Mutating a minibinder against a DUF2621 family protein

A loop phenylalanine, its ring available for hydrophobic packing and its backbone for hydrogen bonding, distinguished the binding site on the target, a DUF2621 family protein from an Omnitrophica bacterium. A 92-residue minibinder was modelled against this site. All structures and binding changes here were computed rather than measured, and reflect how favorably each variant's predicted interface was rated.

Target sequence: MDVKWDQKTKEHFDQIITNLPQFHRSIAEQLVKESAESLARERNSQSVQENDLVIAFFNEVPPAFKDMMKRLFNQQGIDYTKYVKE

Starting binder: SMTKEEYEKAKEEAKQVMRMYLKAKNRLEKKIKKNKKDKEKIKEYKEFLKEIEGEYELYKGKGELVKKDPEVASLIKEFKKKVKKLKKLLNQ

Computed backbone of the complex, before any changes:
């Protein structure tokens, strides 16, 4: 069964994907979406929330882009440090 | 030209990117096998593979500087092999 997305979290996801380098965009989008939905299901949640999104990005996007991910989260007003260590 | 430090960083980035591409293709392969009879999903998977190939072609230019590295070359070879496999599965 498909997990729904919290509306604000979905908007953040879409904006972050749009700001990724074009050559990573489709793959990162698919991997992060799948990971975030899996994390929500493991929590027995019916919706993907901010914590799922942040954890999924740091799990799926290559470490070489970690500083870029931190910048993009800050631009969205997301305090990623609540969910992951720096 | 590149410093030694810049070359090693570019090499590690290329390996990480290629591993991400391979992971995505492995997940796609599983989806194709699971949904072989679902024409709507198969159409979706064909479009996604086209997007991945297009994104790889953009990245390929950046990877030229480190393609002599044996591990990077091996990952690129494996990536190309999986694209052929996926296209074969999608056309069955």
């Amino acid at each position: 069964m498909d997990v729904k997305w919290d509306q604000k979290t979905k908007e953040h996801f879409d904006q972050i994907i749009t700001n990724l380098p074009q050559f990573h965009r489709s793959i990162a989008e698919q991997l992060v979406k799948e990971s975030a939905e899996s994390l929500a299901r493991e929590r027995n949640s019916q919706s993907v929330q901010e914590n799922d999104l942040v954890i999924a990005f740091f799990n799926e996007v290559p470490p070489a882009f970690k500083d870029m991910m931190k910048r993009l989260f800050n631009q969205q007003g997301i305090d990623y440090t609540k969910y992951v260590k720096e | 030209s590149m410093t030694k430090e810049e070359y090693e960083k570019a090499k590690e980035e290329a390996k990480q990117v290629m591993r991400m591409y391979l992971k995505a293709k492995n997940r796609l392969e599983k989806k194709i096998k699971k949904n072989k009879k679902d024409k709507e999903k198969i159409k979706e998977y064909k479009e996604f593979l086209k997007e991945i190939e297009g994104e790889y072609e953009l990245y390929k230019g950046k990877g030229e500087l480190v393609k002599k590295d044996p591990e990077v070359a091996s990952l690129i070879k494996e990536f190309k092999k999986k694209v052929k496999k996926l296209k074969k599965l999608l056309n069955q």

The binder's first helix ran from the target's P62 to F65 loop, across I27 and L31, to the acidic E34 and E60. Its second helix faced target Q22, F23, S26, I27 and Q30. Every variant was made by mutating the best binder so far, called the baseline.

The first variant was Q16N/A24S, in the first helix. Binder Q16 had touched target P63 and hydrogen-bonded to the A64 backbone, while binder A24 lay against target L31. With these mutations, the modelled complex seemed more loosely bound, and the starting design stayed. No reliable pose emerged. Asparagine may have been too short to reach the backbone, or serine too polar beside a leucine.

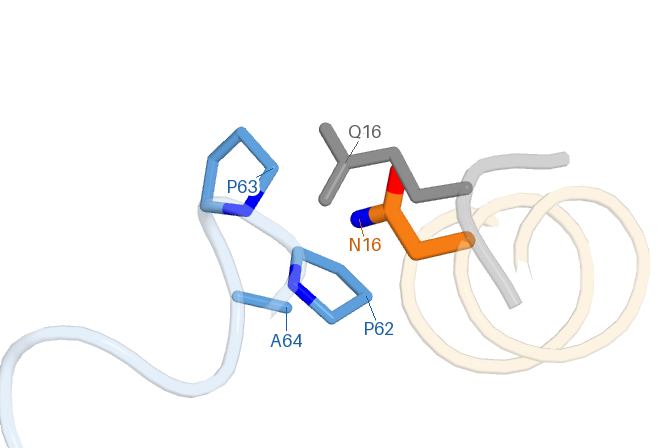
Q16N beside target P62, P63 and A64, with the old side chain gray, the new one orange and target residues blue. These views use one predicted model apiece and draw its polar contacts as dashes; the description keeps to bonds found in a majority of the models.

E13L/K31F changed binder E13, which had rested on target A64 and F65, and binder K31, which had formed a salt bridge with target E34. Relative to the baseline, the pair weakened the predicted association and was dropped. The binder's placement was uncertain, but phenylalanine cannot form a salt bridge, which was one plausible cost.

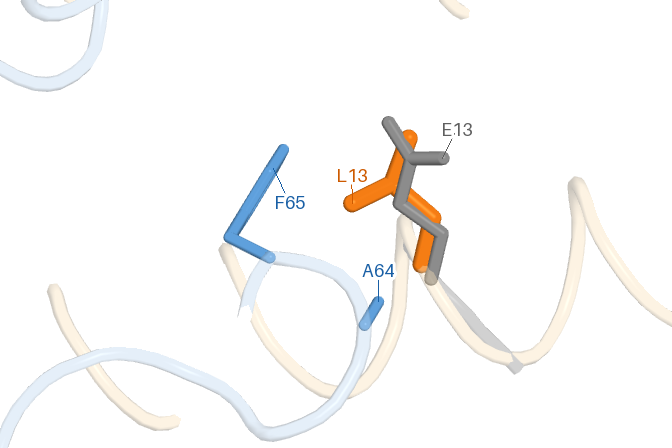
E13L near target A64 and F65, with the variant laid onto the earlier design's pose.

F48Y/E51K/V83L came next. In the second helix, F48 had contacted target S26 and Q30, and E51 had hydrogen-bonded to S26. V83, in the third helix, had no consistent target contact. The predicted outcome was a more stable complex, and this variant became the baseline. Y48 lay against Q30 and K51 against S26, while L83 stayed off the interface. Binder V17 also gained contact with target F23, and binder M20 with target A28. The first helix may have seated better, although no single mutation could be credited.

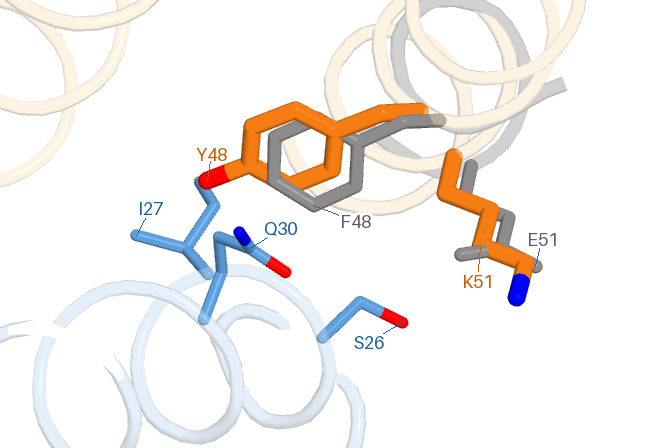
F48Y and E51K with target S26, I27 and Q30.

E55K/L58Q altered the second helix. Binder E55 had nestled against target F23 through S26, hydrogen-bonding to the S26 side chain and the backbone of S26 and I27. Binder L58 had touched target Q22. With this pair included, the binder was expected to fall far short of the baseline, and it could not be placed with confidence. The start of a helix, such as the target's here, exposes backbone NH groups that suit a carboxylate, so lysine was probably a poor match.

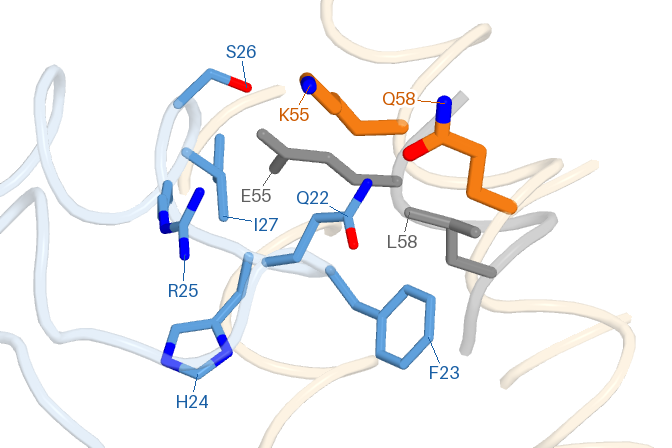
E55K and L58Q beside the target stretch from Q22 to I27.

In K23R/A24V/I52V, binder K23 had been salt-bridged to target E60, A24 had touched target I27 and L31, and I52 had touched I27. With these mutations, the computed complex seemed more loosely bound, so the baseline stood. The new residues kept those partners, and R23 added a hydrogen bond to the E60 backbone. However, binder M20 and E55 lost contact with target H24, and binder K51 with target S26. Redistributing bulk around I27 may have shifted the helices, outweighing the added bond.

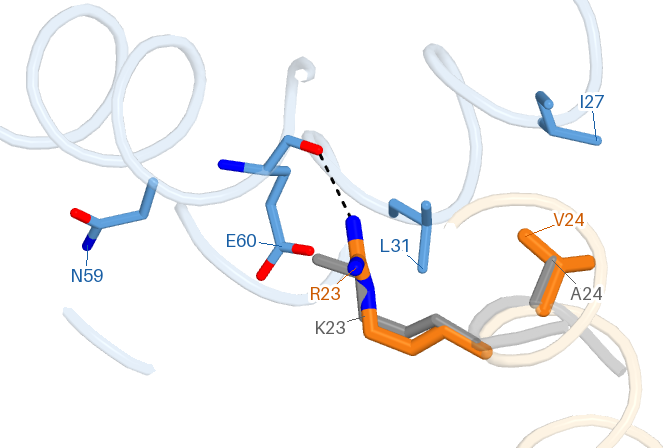
K23R and A24V with target I27, L31, N59 and E60.

E13D/Q16R/A24L replaced binder E13 and Q16, which had lain along the target's P63 to F65 loop, and A24, which had faced target I27 and L31. Relative to the baseline, it greatly weakened the predicted association and was discarded. There was no dependable pose to inspect. Leucine may have crowded a space that fitted alanine, and the other mutations may have disturbed the loop contacts.

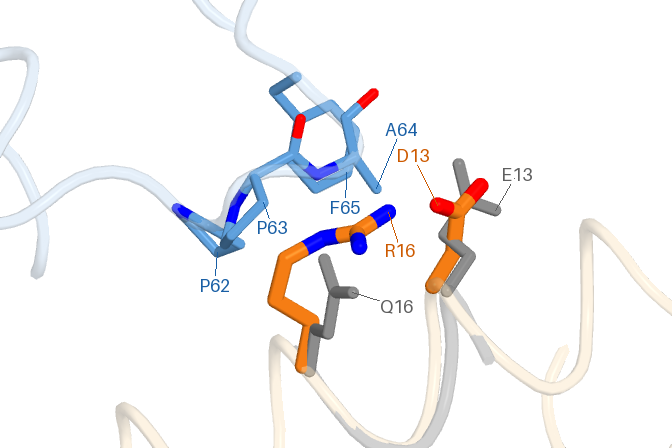
Q16R and E13D near target P62 to F65, with the variant laid onto the earlier design's pose.

E55R/Y59W changed the binder glutamate bonded to target S26 and I27, along with Y59, which had leaned on target F23. The computed outcome was a strongly destabilized complex, and neither mutation was kept. The binding geometry was unresolved. Arginine, like lysine, cannot accept hydrogen bonds from backbone NH groups through its charged tip, which offered a likely explanation, though the larger tryptophan could also have contributed.

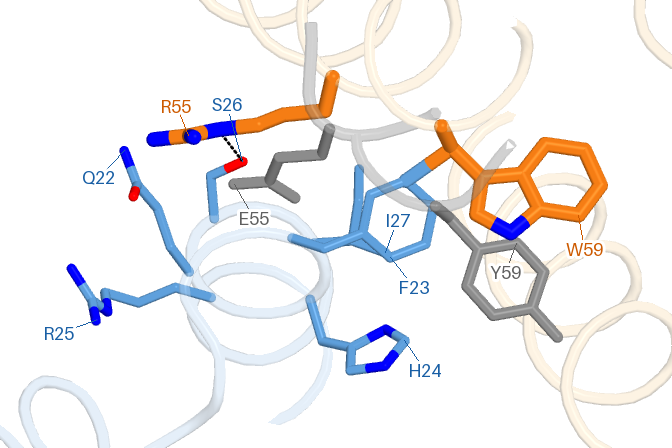
E55R and Y59W with target Q22 to I27.

M20Y/Y21L lay at the center of the interface. Binder M20 had reached among target H24, I27, A28, L31 and P62, while Y21 had touched target I27 and hydrogen-bonded to the F23 backbone. Carrying both mutations, the binder was predicted to underperform the baseline badly, and no trustworthy pose was found. A rigid ring may have fitted poorly where flexible methionine had settled, and leucine lacks tyrosine's hydrogen-bonding hydroxyl.

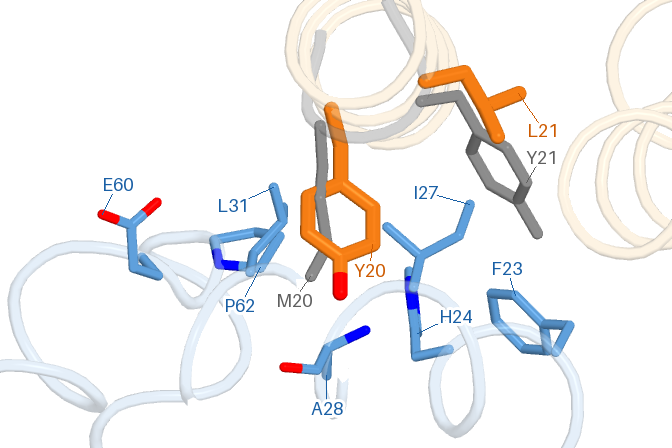
M20Y and Y21L among target F23, H24, I27, A28, L31, E60 and P62.

E13H/Q16I revisited binder E13, which had touched target A64 and F65, and Q16, which had engaged target P63 and the A64 backbone. With this pair, the modelled complex seemed far more loosely bound, and the baseline remained. H13 touched only F65, and I16 met target P62 and F65 without the hydrogen bond. Binder V17 traded target F23 and F65 for H24, and M20 lost target L31. Hydrophobic contact apparently did not make up for a polar anchor that may have kept the helix aligned.

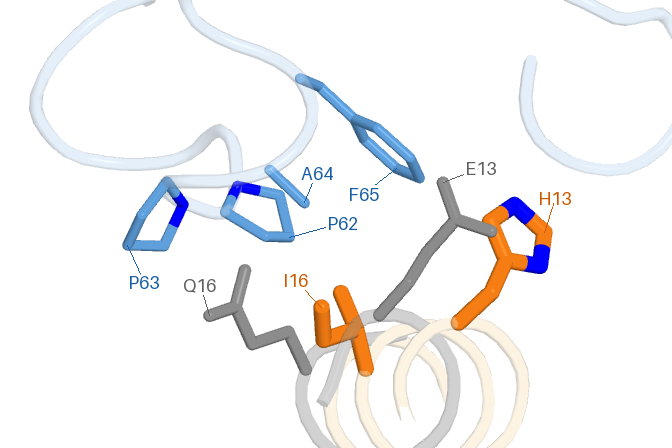
Q16I and E13H beside target P62, P63, A64 and F65.

E13D/E55D/Y59Q shortened the binder glutamates facing target A64 and F65 and target F23 through I27, respectively, and removed the tyrosine ring beside F23. Relative to the baseline, it sharply weakened the computed association and was set aside. Its contacts could not be read reliably. Aspartate retains the negative charge, so reach may have mattered too at position 55, but the accompanying mutations left that unproven.

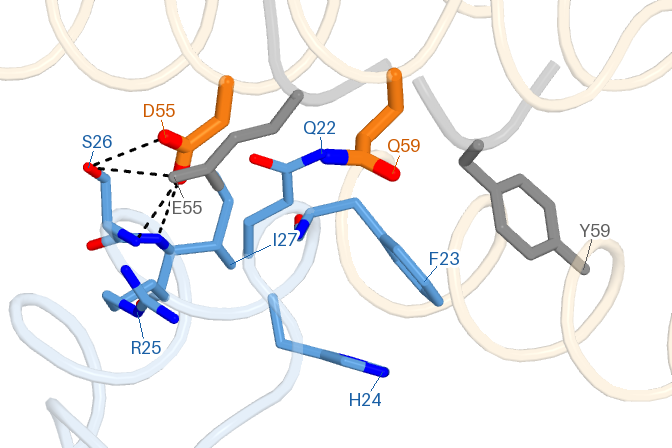
E55D and Y59Q near target Q22 to I27.

Q16L/Y21M replaced binder side chains that had hydrogen-bonded to the target backbone, Q16 at A64 and Y21 at F23. The predicted outcome was a much less stable complex, and the pair was not retained. No convincing arrangement emerged. Neither replacement could reproduce the original polar group, consistent with the idea that these bonds helped locate the first helix.

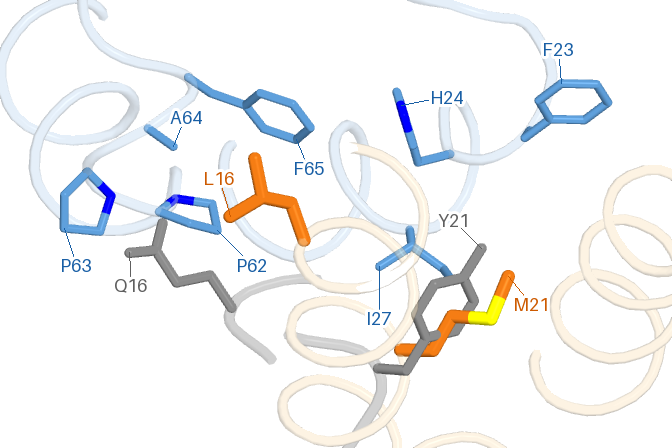
Q16L and Y21M with target F23, H24, I27 and P62 to F65.

K11A/A14V changed first-helix residues that had made no lasting contact with the target. With these mutations included, the binder was expected to outbind the baseline, and it took over that role. Neither new residue engaged the target, and binder K62 lost its contact with target F23. The contacts did not explain the gain, which might have arisen from packing within the binder.

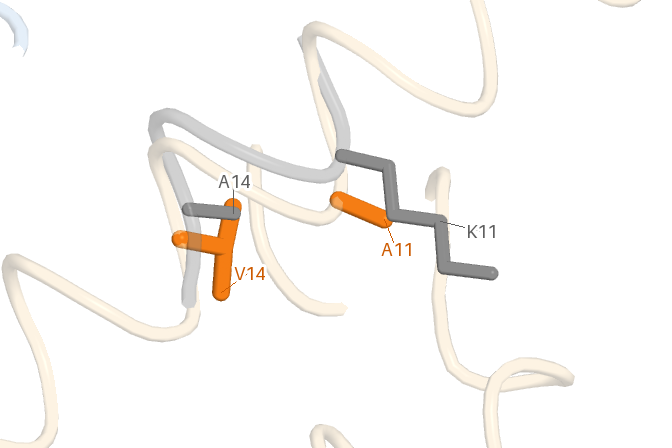
K11A and A14V, with no target residue close enough to be drawn.

M20W/Y48Q enlarged binder M20, lodged among target H24, I27, A28, L31 and P62, and replaced Y48, which had rested on target Q30. With this pair, the predicted complex seemed much more loosely bound, and the baseline held. W20 kept methionine's partners and added target V61 and a hydrogen bond to the E60 backbone, while Q48 hydrogen-bonded to Q30. Other contacts formed too, but binder V17, K51 and E55 lost their packing against target F23, S26 and H24, respectively. Tryptophan may have gained its contacts by wedging the rest of the interface out of position.

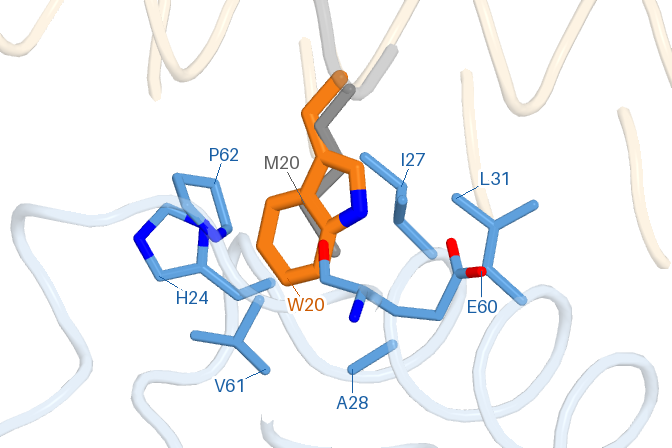
M20W among target H24, I27, A28, L31, E60, V61 and P62.

K25E/S74K reversed a charge in the binder's first helix and added one in the third, at positions with no regular target partner. Relative to the baseline, it greatly strengthened the predicted association, and both mutations were carried forward. The new residues also stayed off the interface. Binder E55 made a hydrogen bond to the target I27 backbone that the preceding baseline had lacked, while binder A24 lost target L31. These small shifts hardly explained so large a gain. An altered charge balance may have favored the binder's bound shape.

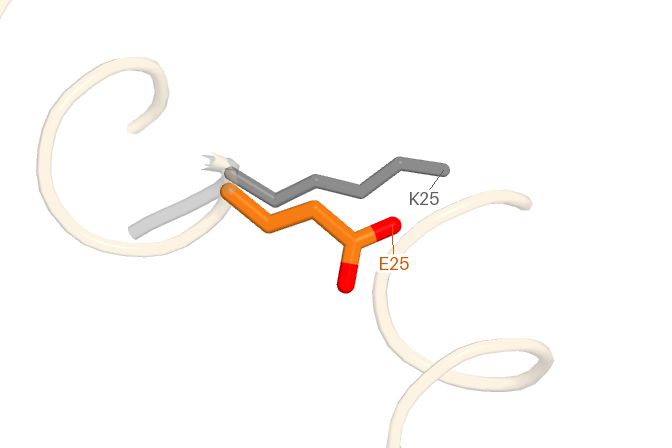
K25E, with no target residue near enough to be drawn.

K31R/K51E changed binder K31, salt-bridged to target E34, and restored the original glutamate at position 51, where lysine had touched target S26. The modelled outcome was a destabilized complex, so both lysines stayed. R31 kept the salt bridge and hydrogen-bonded to target Q30, and E51 hydrogen-bonded to S26. Binder E55 gained packing against target I27, but M20 lost target A28. That central contact may have reflected the overall fit better than the added polar bonds did.

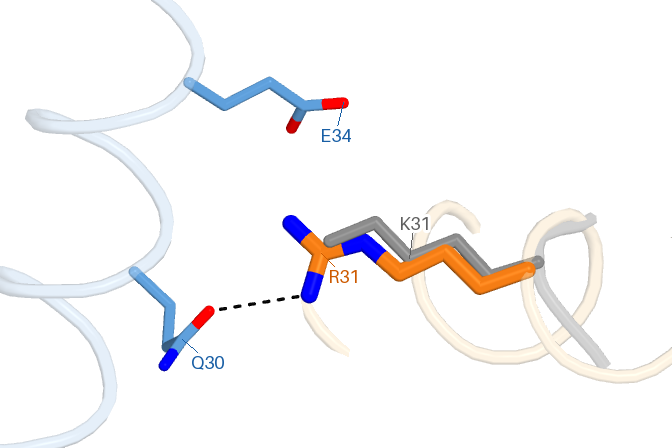
K31R beside target Q30 and E34.

K23R/E55Y changed binder K23, paired with target E60, and E55, which by then hydrogen-bonded to the backbone of target R25, S26 and I27. With both included, the binder was predicted to underperform the baseline by a wide margin. R23 again added a bond to the E60 backbone. Y55 touched target Q22, F23, S26 and I27 and bonded to the S26 side chain, but glutamate's backbone bonds were gone and the first helix's contacts were rearranged. Losing that helix cap was the likeliest cause, in keeping with every other variant at position 55.

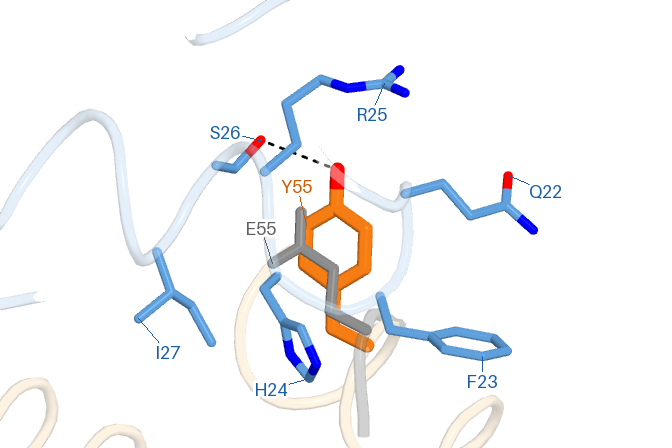
E55Y with target Q22, F23, H24, R25, S26 and I27.

The best design overall was therefore K11A/A14V/K25E/F48Y/E51K/S74K/V83L. Its interface was confidently modelled, and its predicted binding was far better than that of the starting design.

Final binder: SMTKEEYEKAAEEVKQVMRMYLKAENRLEKKIKKNKKDKEKIKEYKEYLKKIEGEYELYKGKGELVKKDPEVAKLIKEFKKKLKKLKKLLNQ

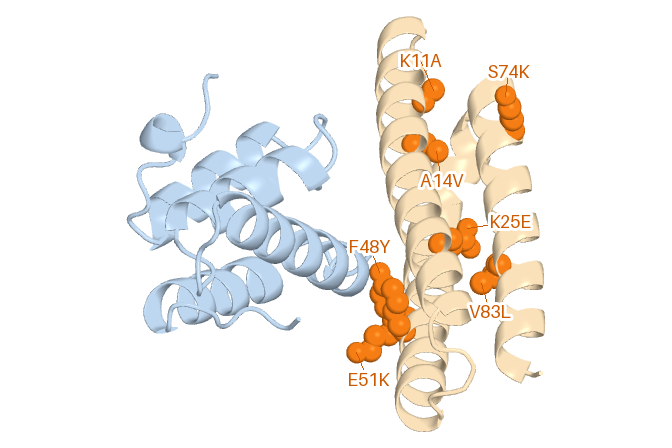
The whole final complex, with the target pale blue, the binder pale orange and side chains that differ from the start as orange spheres.

Against this target, the predictions favored a glutamate at binder position 55 to cap the helix beginning at target R25. Variants with a positive, aromatic or shorter acidic residue there all fared far worse, though each carried other mutations. They also favored a flexible methionine at position 20 among target I27, A28, L31 and P62, a small alanine at 24, and Q16 and Y21 for hydrogen bonds to the target's loop backbones. Around this core, binder V17, L58 and Y59 surrounded target F23, I52 met target I27, and E13 lay on target A64 and F65. Binder K23, R27 and K31 supplied positive charge opposite target E34 and E60, while Y48 and K51 touched target Q30 and S26.

The predictions disfavored variants that put large rings at position 20, enlarged position 24 or exchanged backbone-binding side chains for hydrophobic ones, even when new contacts appeared. They favored leaving the central anchors intact and varying the rim and positions away from the target.